Binder design against a DUF86 domain-containing protein

Target: MRREYKLFIQDILDSIKEIEEFVGDMDFNEFYSDRKTRSAVVLKIEIIEEATKNIPKEIKAKYKGLPWKNMAGMRDKTSHFYFGIDYKIVWNVIKKRLPEIKSEVENILKEMEKHKRNISCRNGFDKVPNKNKKEKKGKLPP

Starting minibinder: DDDEIAYLLFKLFFHIQFSFFFAFPGGDDGGDDDDAAAYDEYLEQEYRRMKEEMEEEFKEELRRRRARDALAPQ

A model of the two together, with the target as the first chain:
Amino acid sequence: MRREYKLFIQDILDSIKEIEEFVGDMDFNEFYSDRKTRSAVVLKIEIIEEATKNIPKEIKAKYKGLPWKNMAGMRDKTSHFYFGIDYKIVWNVIKKRLPEIKSEVENILKEMEKHKRNISCRNGFDKVPNKNKKEKKGKLPP
Amino acid sequence: DDDEIAYLLFKLFFHIQFSFFFAFPGGDDGGDDDDAAAYDEYLEQEYRRMKEEMEEEFKEELRRRRARDALAPQ
């Protein structure tokens, strides 16, 4: 496995941190009036959204029994590029959703560090159904 | 380990997609009172509902894989 999804996770974290820096101590009225900051934030949100599109591919390949059809309804999001942007909702994303998402991203990176400690220089990680036969430790007991 | 990371990625993807989906207007025209507050409550309820469904499906998939692994060894 290349580690491409770890790079996407890192990109998500970096983009969230940049949004926090752009917004700083602004309130909504300041944010709404600052057209440069608004545009920069929207760009970072789009980067975060694009980065997540590759993560499900690897999960989907590993967990084929999951209800990916329930998530398929979200693919209609591509049609929202036709519409203008609701900056009140964007503000809600910044203030309520991004802090929770940031914590999730940080937790994932922490778990990846634990996983890395287990193997470091073995091959055969599960990039994409790469069943190298678990000879990397055999099926070591937990 | 791998299953835990996959679970966290699954939750993250869902959280991001759901949170950002409505930041770009998708059809509701509201525009009357504080539609942003109504949207936030609606989004939170839908997020929680779908999150619970997906978490249950993840647990069931883990159960299936563990049962399959238990049958594989000769």

Nothing here was measured: every structure and every effect on binding is a computer prediction.

What happens with Phe13Val and Phe21Tyr in the binder's first helix and Phe24Arg in its loop? Phe13 touches the target's Thr52, Pro56 and Met71, Phe21 its Lys77, and Phe24 its Val42 and Ile85.

Prediction: Computed binding goes up, and this design becomes the reference for further mutations. Val13 keeps its neighbours and adds the target's Ile55, Tyr21 meets Arg75 and Thr78, and Arg24 meets Gly84. The compact valine may fit better, though no mutation is tested alone.

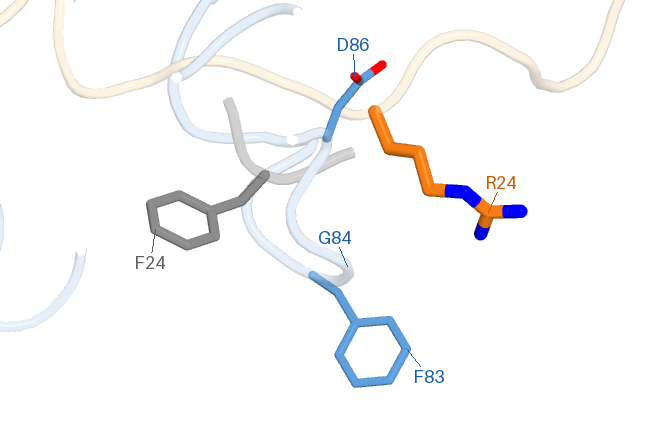
Phe24Arg near the target's Phe83, Gly84 and Asp86, with the old binder overlaid on the new pose (old side chain gray, new orange, target residues blue). The close-ups each come from a single predicted structure, whose polar contacts are dashed; the description keeps to bonds found in a majority of the models.

What about Phe10Met, Phe18Met, Phe20Ala and Glu44Asp? The first-helix phenylalanines touch, respectively, the target's patch around Trp68, its Met74, and its Ile45, Ile48, Val93 and Leu98. Second-helix Glu44 pairs with the target's Arg97.

Prediction: The design ranks far lower, with no reliable placement on the target. Losing so much aromatic surface while shortening a salt-bridging side chain probably removes too much support.

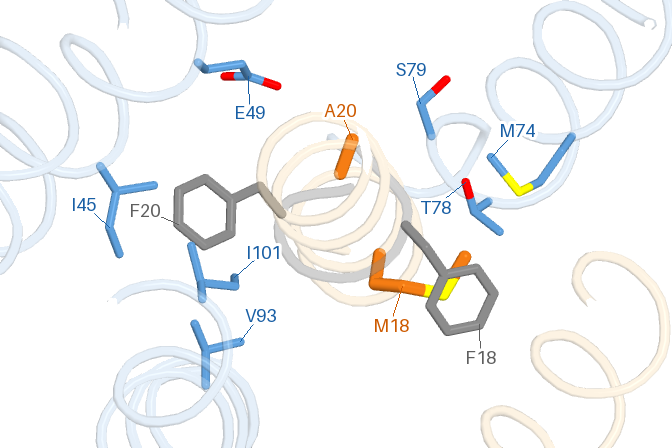
Phe20Ala and Phe18Met overlaid on the reference pose, near the target's Ile45, Met74 and Val93.

How do Ile16Trp and Glu57Gln fare? First-helix Ile16 sits among the target's Ile12, Ile48, Thr52 and Ile101, and second-helix Glu57 touches its Pro67.

Prediction: The ranking is about level. Trp16 touches the target's Ile45, Ile48 and Thr52 and hydrogen-bonds to Glu49, while Gln57 stays beside Pro67. Binder residues 13, 14 and 20 lose contacts as others gain them, so the changes may cancel.

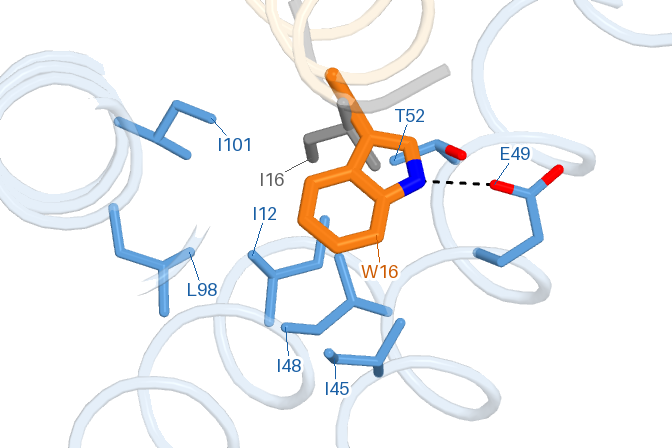
Ile16Trp among the target's Ile45, Ile48, Glu49 and Thr52.

What do His15Asp, Ser19Met and Glu61Asp do? In the first helix, His15 hydrogen-bonds to the target's Glu104 and Ser19 touches its Arg97. In the second, Glu61 meets the target's Gly65 and Leu66.

Prediction: Computed binding hardly moves. Met19 extends to the target's Val93 and Ile101, but Asp15 puts a negative charge beside Glu104 and Asp61 loses Leu66. These costs may offset the added hydrophobic contact.

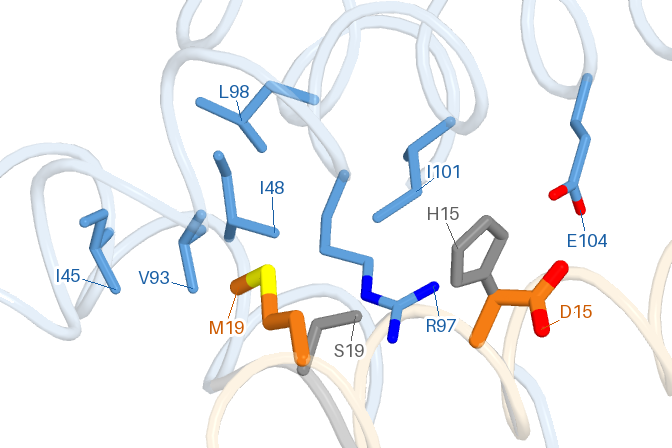
Ser19Met and His15Asp near the target's Val93, Arg97, Ile101 and Glu104.

And Val13Thr with Phe22Val, both in the first helix? Val13 nestles against the target's Thr52, Ile55, Pro56 and Met71, while Phe22 only grazes its Thr78 and Ile89.

Prediction: The pair is predicted to impair binding. Thr13 loses the target's Ile55, and Val22 remains peripheral. Threonine is shaped like valine, so its hydroxyl in a largely nonpolar site is a plausible cause.

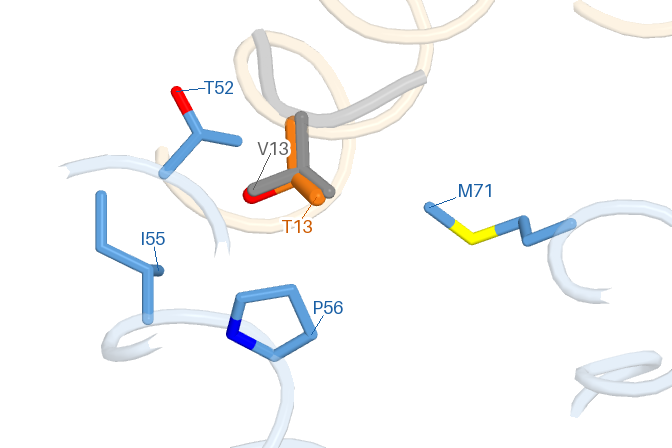
Val13Thr beside the target's Thr52, Ile55, Pro56 and Met71.

What follows from Phe18Gln, Tyr21Phe and Met54Ser? Phe18 rests on the target's Met74, Tyr21 on its Arg75 and Thr78, and second-helix Met54 on its Pro67 and Met71.

Prediction: This design ranks lower. Gln18 and Ser54 make no lasting contact, and Phe21 only brushes the target's Arg75 and Lys77. The polar replacements probably leave the target's methionines less well covered.

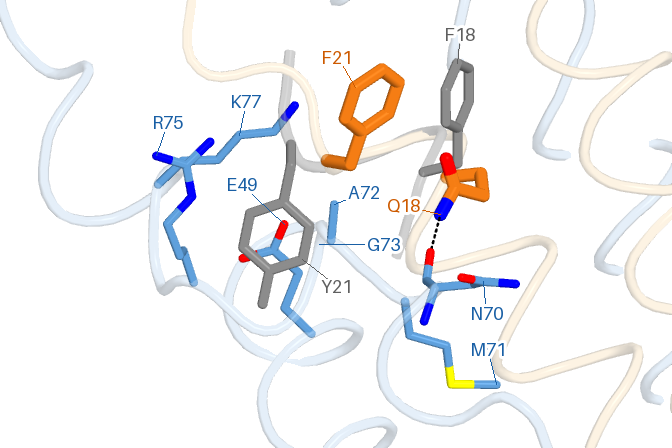
Tyr21Phe and Phe18Gln near the target's Met71, Arg75 and Lys77.

How does the first helix respond to Asp3Ile, Ile16Gln and Ala23Trp? Asp3 hydrogen-bonds to the target's Tyr63, Ile16 occupies its isoleucine-lined pocket, and Ala23 touches its Phe81.

Prediction: Computed binding drops steeply, and the binder's position becomes uncertain. Burying a polar amide at position 16 is a likely cost, though the lost hydrogen bond and bulky tryptophan could contribute.

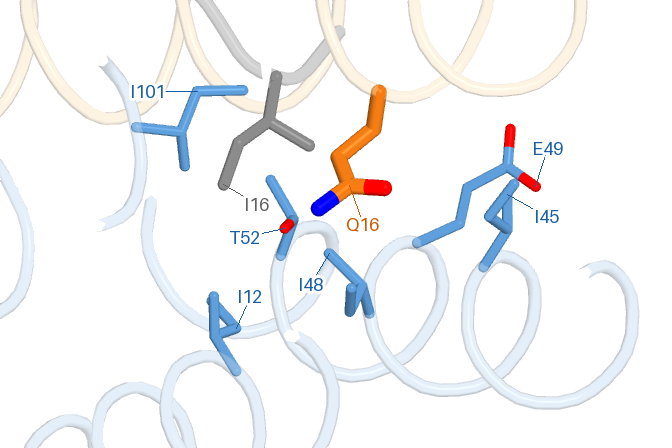
Ile16Gln overlaid on the reference pose, among the target's Ile12, Ile48 and Ile101.

What is the effect of Leu8Val and Glu44Leu? First-helix Leu8 lies against the target's Ile108 and Glu111, and Glu44 forms a salt bridge with its Arg97.

Prediction: They are predicted to impair binding severely, and no dependable complex emerges. Valine is shorter and less suited to helices, and leucine cannot pair with arginine. Both designs altering Glu44 rank far lower, suggesting its reach and charge matter, but neither isolates it.

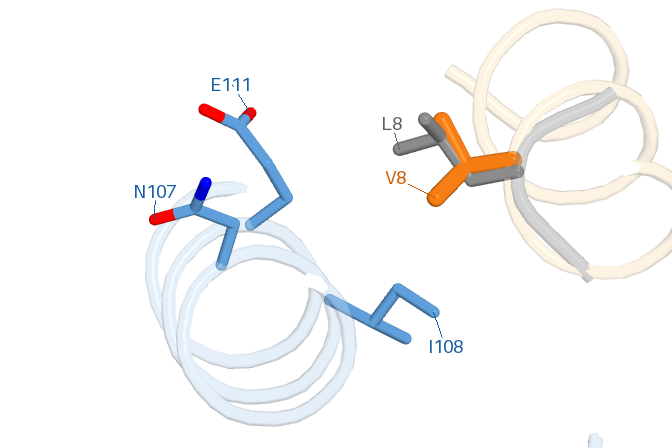
Leu8Val beside the target's Asn107, Ile108 and Glu111.

What comes of His15Asp, Tyr21Lys and Asp28Ala? His15 hydrogen-bonds to the target's Glu104, Tyr21 touches its Arg75 and Thr78, and Asp28 in the loop has no regular partner.

Prediction: The ranking is essentially unchanged. Asp15 again sits near the target's Glu104, Lys21 just skims Met74, and Ala28 stays free. Neither the histidine's hydrogen bond nor the tyrosine ring seems essential.

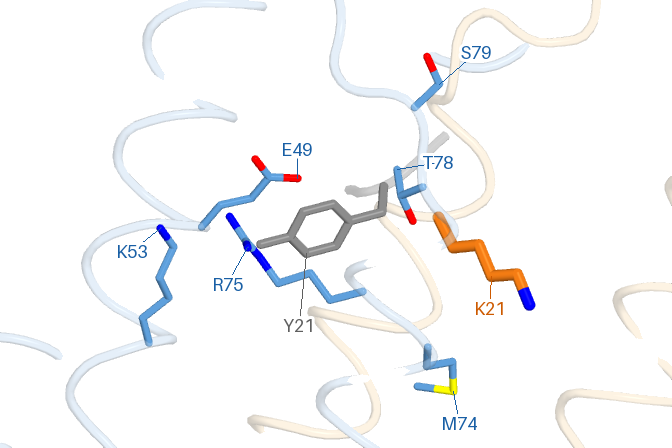
Tyr21Lys near the target's Met74, Arg75 and Thr78.

What if His15Asp and Ser19Met come with Phe22Ala and Ala36Lys? His15 and Ser19 face the target's Glu104 and Arg97, Phe22 grazes its Thr78 and Ile89, and second-helix Ala36 has no consistent contact.

Prediction: The design ranks higher and becomes the reference. Met19 touches the target's Val93, Arg97 and Leu98, and although Asp15 remains near Glu104, the binder's Lys11 now forms a salt bridge with that glutamate. Ala22 and Lys36 make little or no contact. Asp15 and Met19 gave no gain alongside Glu61Asp, so the accompanying mutations seem to matter.

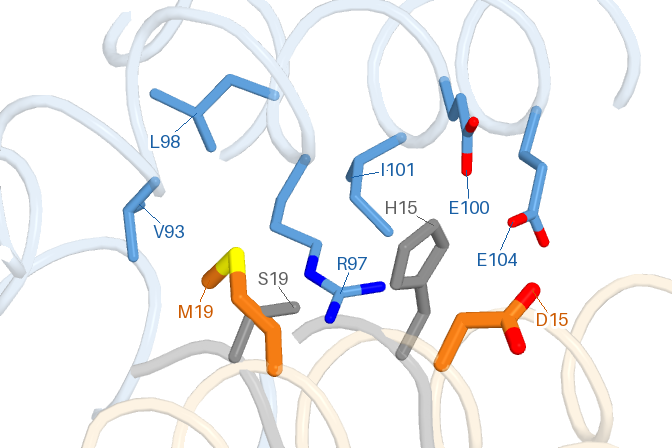
His15Asp and Ser19Met near the target's Val93, Arg97, Leu98 and Glu104.

How do Asp1Phe, Glu4Met, Leu12Tyr and Arg66Asn compare? Terminal Asp1 has a backbone hydrogen bond with the target's His115. First-helix Glu4 lies near its Glu111, and Leu12 against its Glu104, Val105 and Ile108. Second-helix Arg66 brushes the target's Leu140.

Prediction: Computed binding falls sharply, with no trustworthy arrangement of the two chains. Tyrosine may be too large and polar for the site of Leu12, though the other mutations cloud that reading.

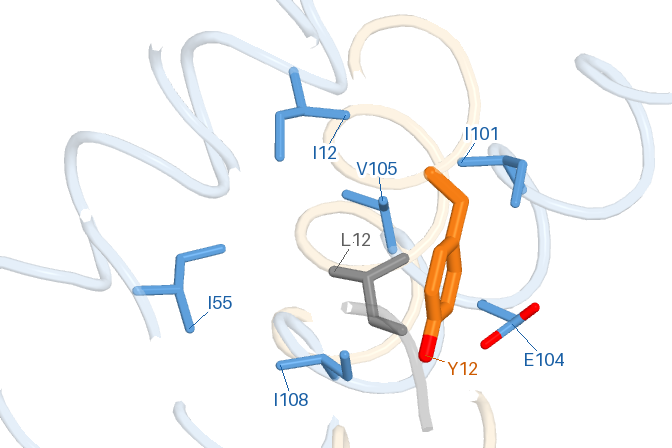
Leu12Tyr overlaid on the reference pose, near the target's Glu104, Val105 and Ile108.

What about Leu9Gln, Phe14Asp and Ala22Glu in the first helix? Leu9 sits among the target's Tyr5, Ile9, Ile59, Ile108 and Met112, Phe14 covers its Met74, and Ala22 grazes its Arg97.

Prediction: The ranking is much lower, and the binder cannot be placed reliably. Polar and charged groups at positions 9 and 14 would probably shed water without finding partners on these nonpolar surfaces.

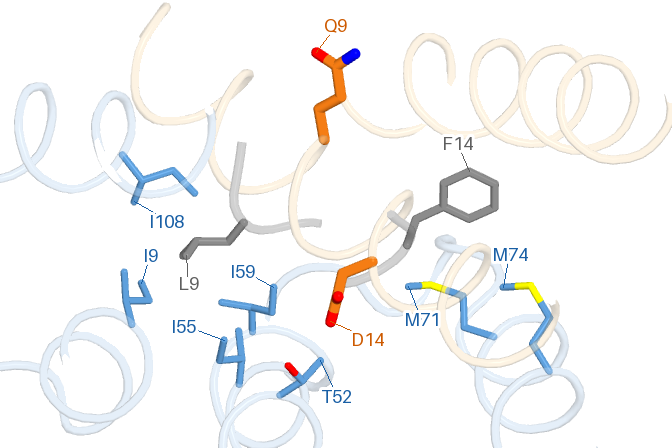
Leu9Gln and Phe14Asp overlaid on the reference pose, near the target's Ile9, Ile59, Met74 and Ile108.

And Leu9Trp with Asp28Tyr and Arg66Leu? Leu9 fills the same hydrophobic pocket, Asp28 is unengaged, and Arg66 lightly touches the target's Leu140.

Prediction: Computed binding goes down. Trp9 gains the target's Ile55 but loses Tyr5 and Met112, and the binder's Ile5 also loses Met112. Tyr28 and Leu66 find no partner. The pocket may suit leucine's shape better than a broad ring.

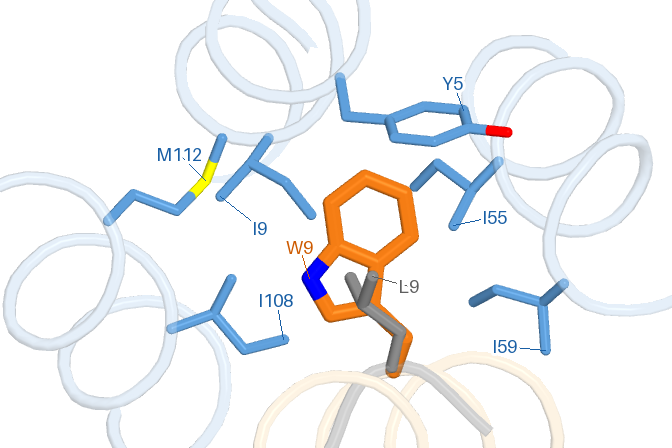
Leu9Trp among the target's Tyr5, Ile55, Ile59 and Met112.

What do Gly27Ala, Asp28Ala and Asp29Val do in the loop? None of the original residues touches the target consistently.

Prediction: These mutations are predicted to improve binding and enter the reference. Val29 just reaches the target's Ile89, and the alanines stay clear, so contacts explain little. A less flexible, less negative loop may help.

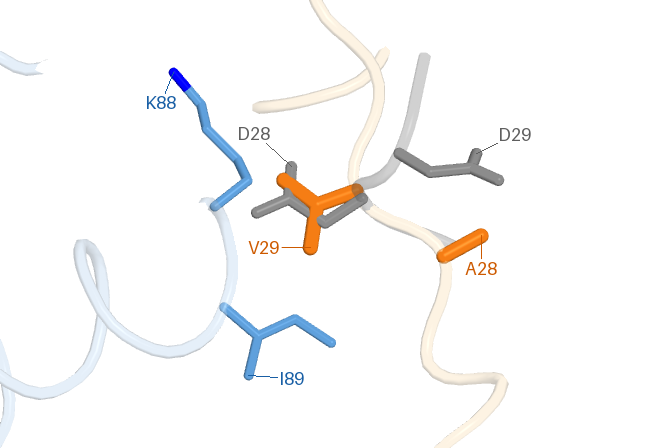
Asp29Val and Asp28Ala near the target's Lys88 and Ile89, with the old binder overlaid on the new pose.

What happens with Asp3Met and the second-helix mutations Glu61Ala, Arg65Asp and Arg68Asp? Asp3 hydrogen-bonds to the target's Tyr63, and Glu61 to its Gly65 backbone. Arg65 lies against the target's Lys62 and Tyr63, while Arg68 is free.

Prediction: The design ranks far below the reference. Met3 still touches the target's Tyr63 and Ala61 its Gly65 and Leu66, but both side-chain hydrogen bonds vanish, and neither new aspartate engages. This end of the interface probably loosens.

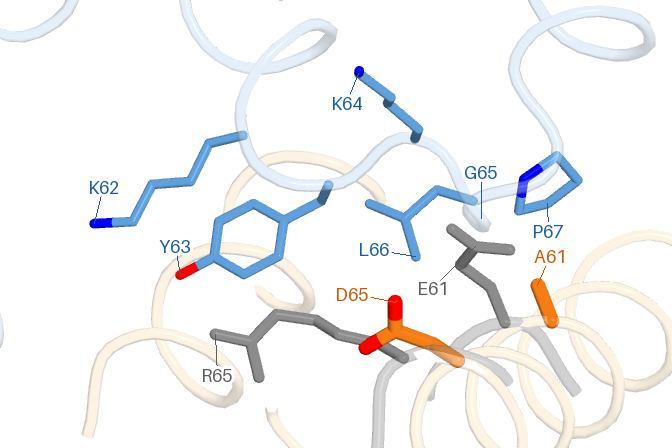
Glu61Ala and Arg65Asp near the target's Lys62, Tyr63, Gly65 and Leu66.

How do Gln17Glu and Phe20Leu fare in the first helix? Gln17 hydrogen-bonds to the backbone of the target's Trp68, and Phe20 touches its Ile45, Glu49 and Phe81.

Prediction: Computed binding rises, making this the reference. Glu17 forms a salt bridge with the target's Arg75, Leu20 retains only Glu49, and the binder's Arg24 now pairs with Glu49 too. The new charge pairs are a plausible reason, perhaps helped by the room leucine leaves.

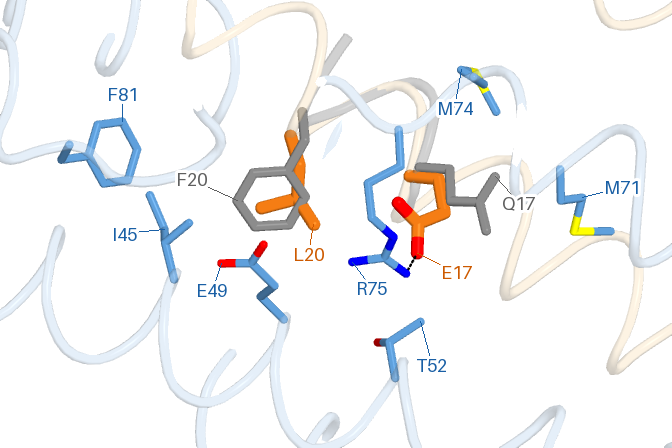
Phe20Leu and Gln17Glu near the target's Ile45, Glu49, Arg75 and Phe81.

What follows from Ala6Ile, Gly26Met and Asp69Arg? First-helix Ala6 touches the target's Tyr63, whereas Gly26 in the loop and Asp69 in the second helix have no regular partners.

Prediction: The design ranks lower. Ile6 adds the target's Ile59, and Met26 and Arg69 stay unengaged, but binder residues 13, 23 and 29 lose contacts. The larger side chain or altered loop may shift the binder.

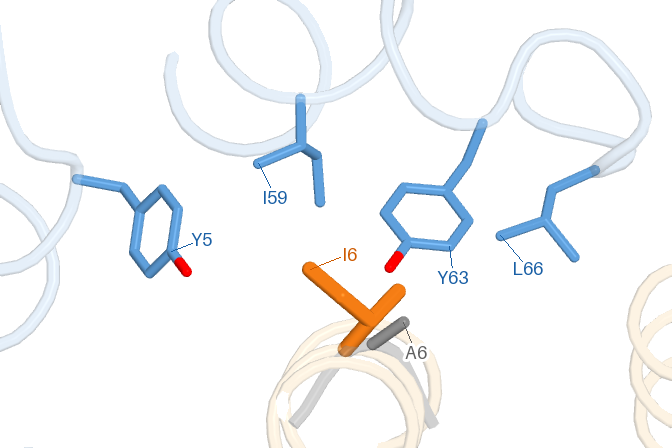
Ala6Ile near the target's Tyr5, Ile59, Tyr63 and Leu66.

What if Ala6Ile comes with Leu9Ile and Ala23Ile? Ala6 meets the target's Tyr63, Leu9 its Tyr5, Ile9, Ile59 and Ile108, and Ala23 its Val93.

Prediction: The combination is predicted to impair binding. The binder's Ile6 gains the target's Ile59, its Ile9 trades Ile59 for Met112, and its Ile23 adds Ile45, Phe81 and Val90. However, the bridge from the binder's Arg24 to the target's Glu49 disappears. The branched side chains may nudge the helix out of position.

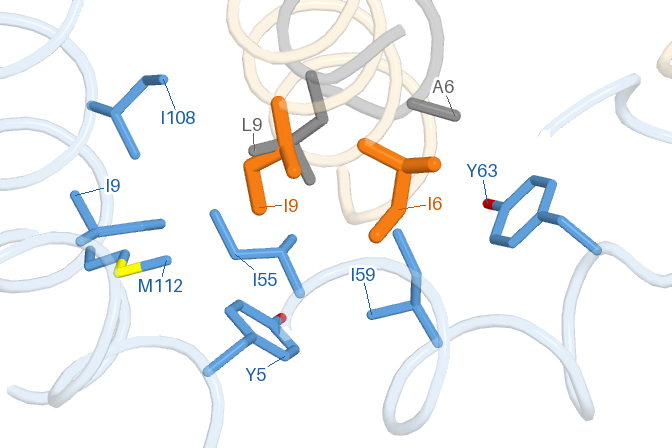
Leu9Ile and Ala6Ile near the target's Ile9, Ile59, Tyr63 and Met112.

The best design is the reference that gained Gln17Glu and Phe20Leu. It ranks far above the start and has a confidently modelled interface.

Final minibinder: DDDEIAYLLFKLVFDIEFMLYAARPGAAVGGDDDDKAAYDEYLEQEYRRMKEEMEEEFKEELRRRRARDALAPQ

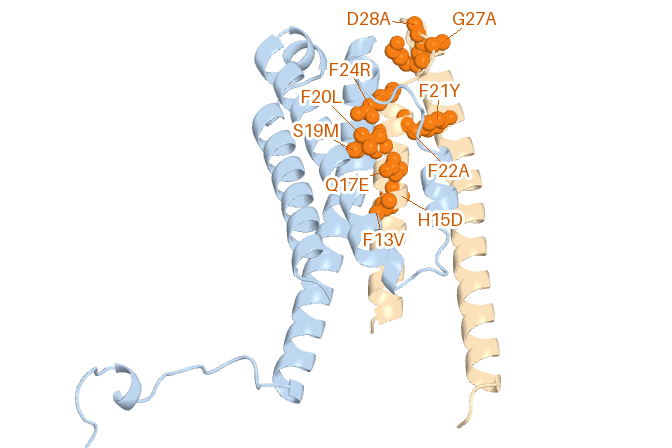
The whole final complex, with the target pale blue, the binder pale orange and the mutated side chains as orange spheres.

What does this target want from a binder? The predictions favor a hydrophobic first helix with well-matched side chains: leucines at binder positions 8, 9 and 12 around the target's Ile108, valine at 13, a large nonpolar residue at 16, and methionine at 19 against its Val93 and Leu98. The binder's Phe10, Phe14, Phe18 and Met54 cover the target's Met71 and Met74 region.

Around this core, they favor complementary charges: the binder's Lys11 with the target's Glu100 and Glu104, Glu17 with Arg75, Arg24 with Glu49, Lys36 with Asp86, and Glu44 with Lys96 and Arg97. They also favor a less acidic loop and keeping the binder's Asp3, Glu61 and Arg65.

The predictions argue against polar residues at binder positions 9, 13, 14 and 16, extra bulk at 6, 9, 12 and 23, and replacing Glu44. Since mutations always come in groups, each preference is an inference.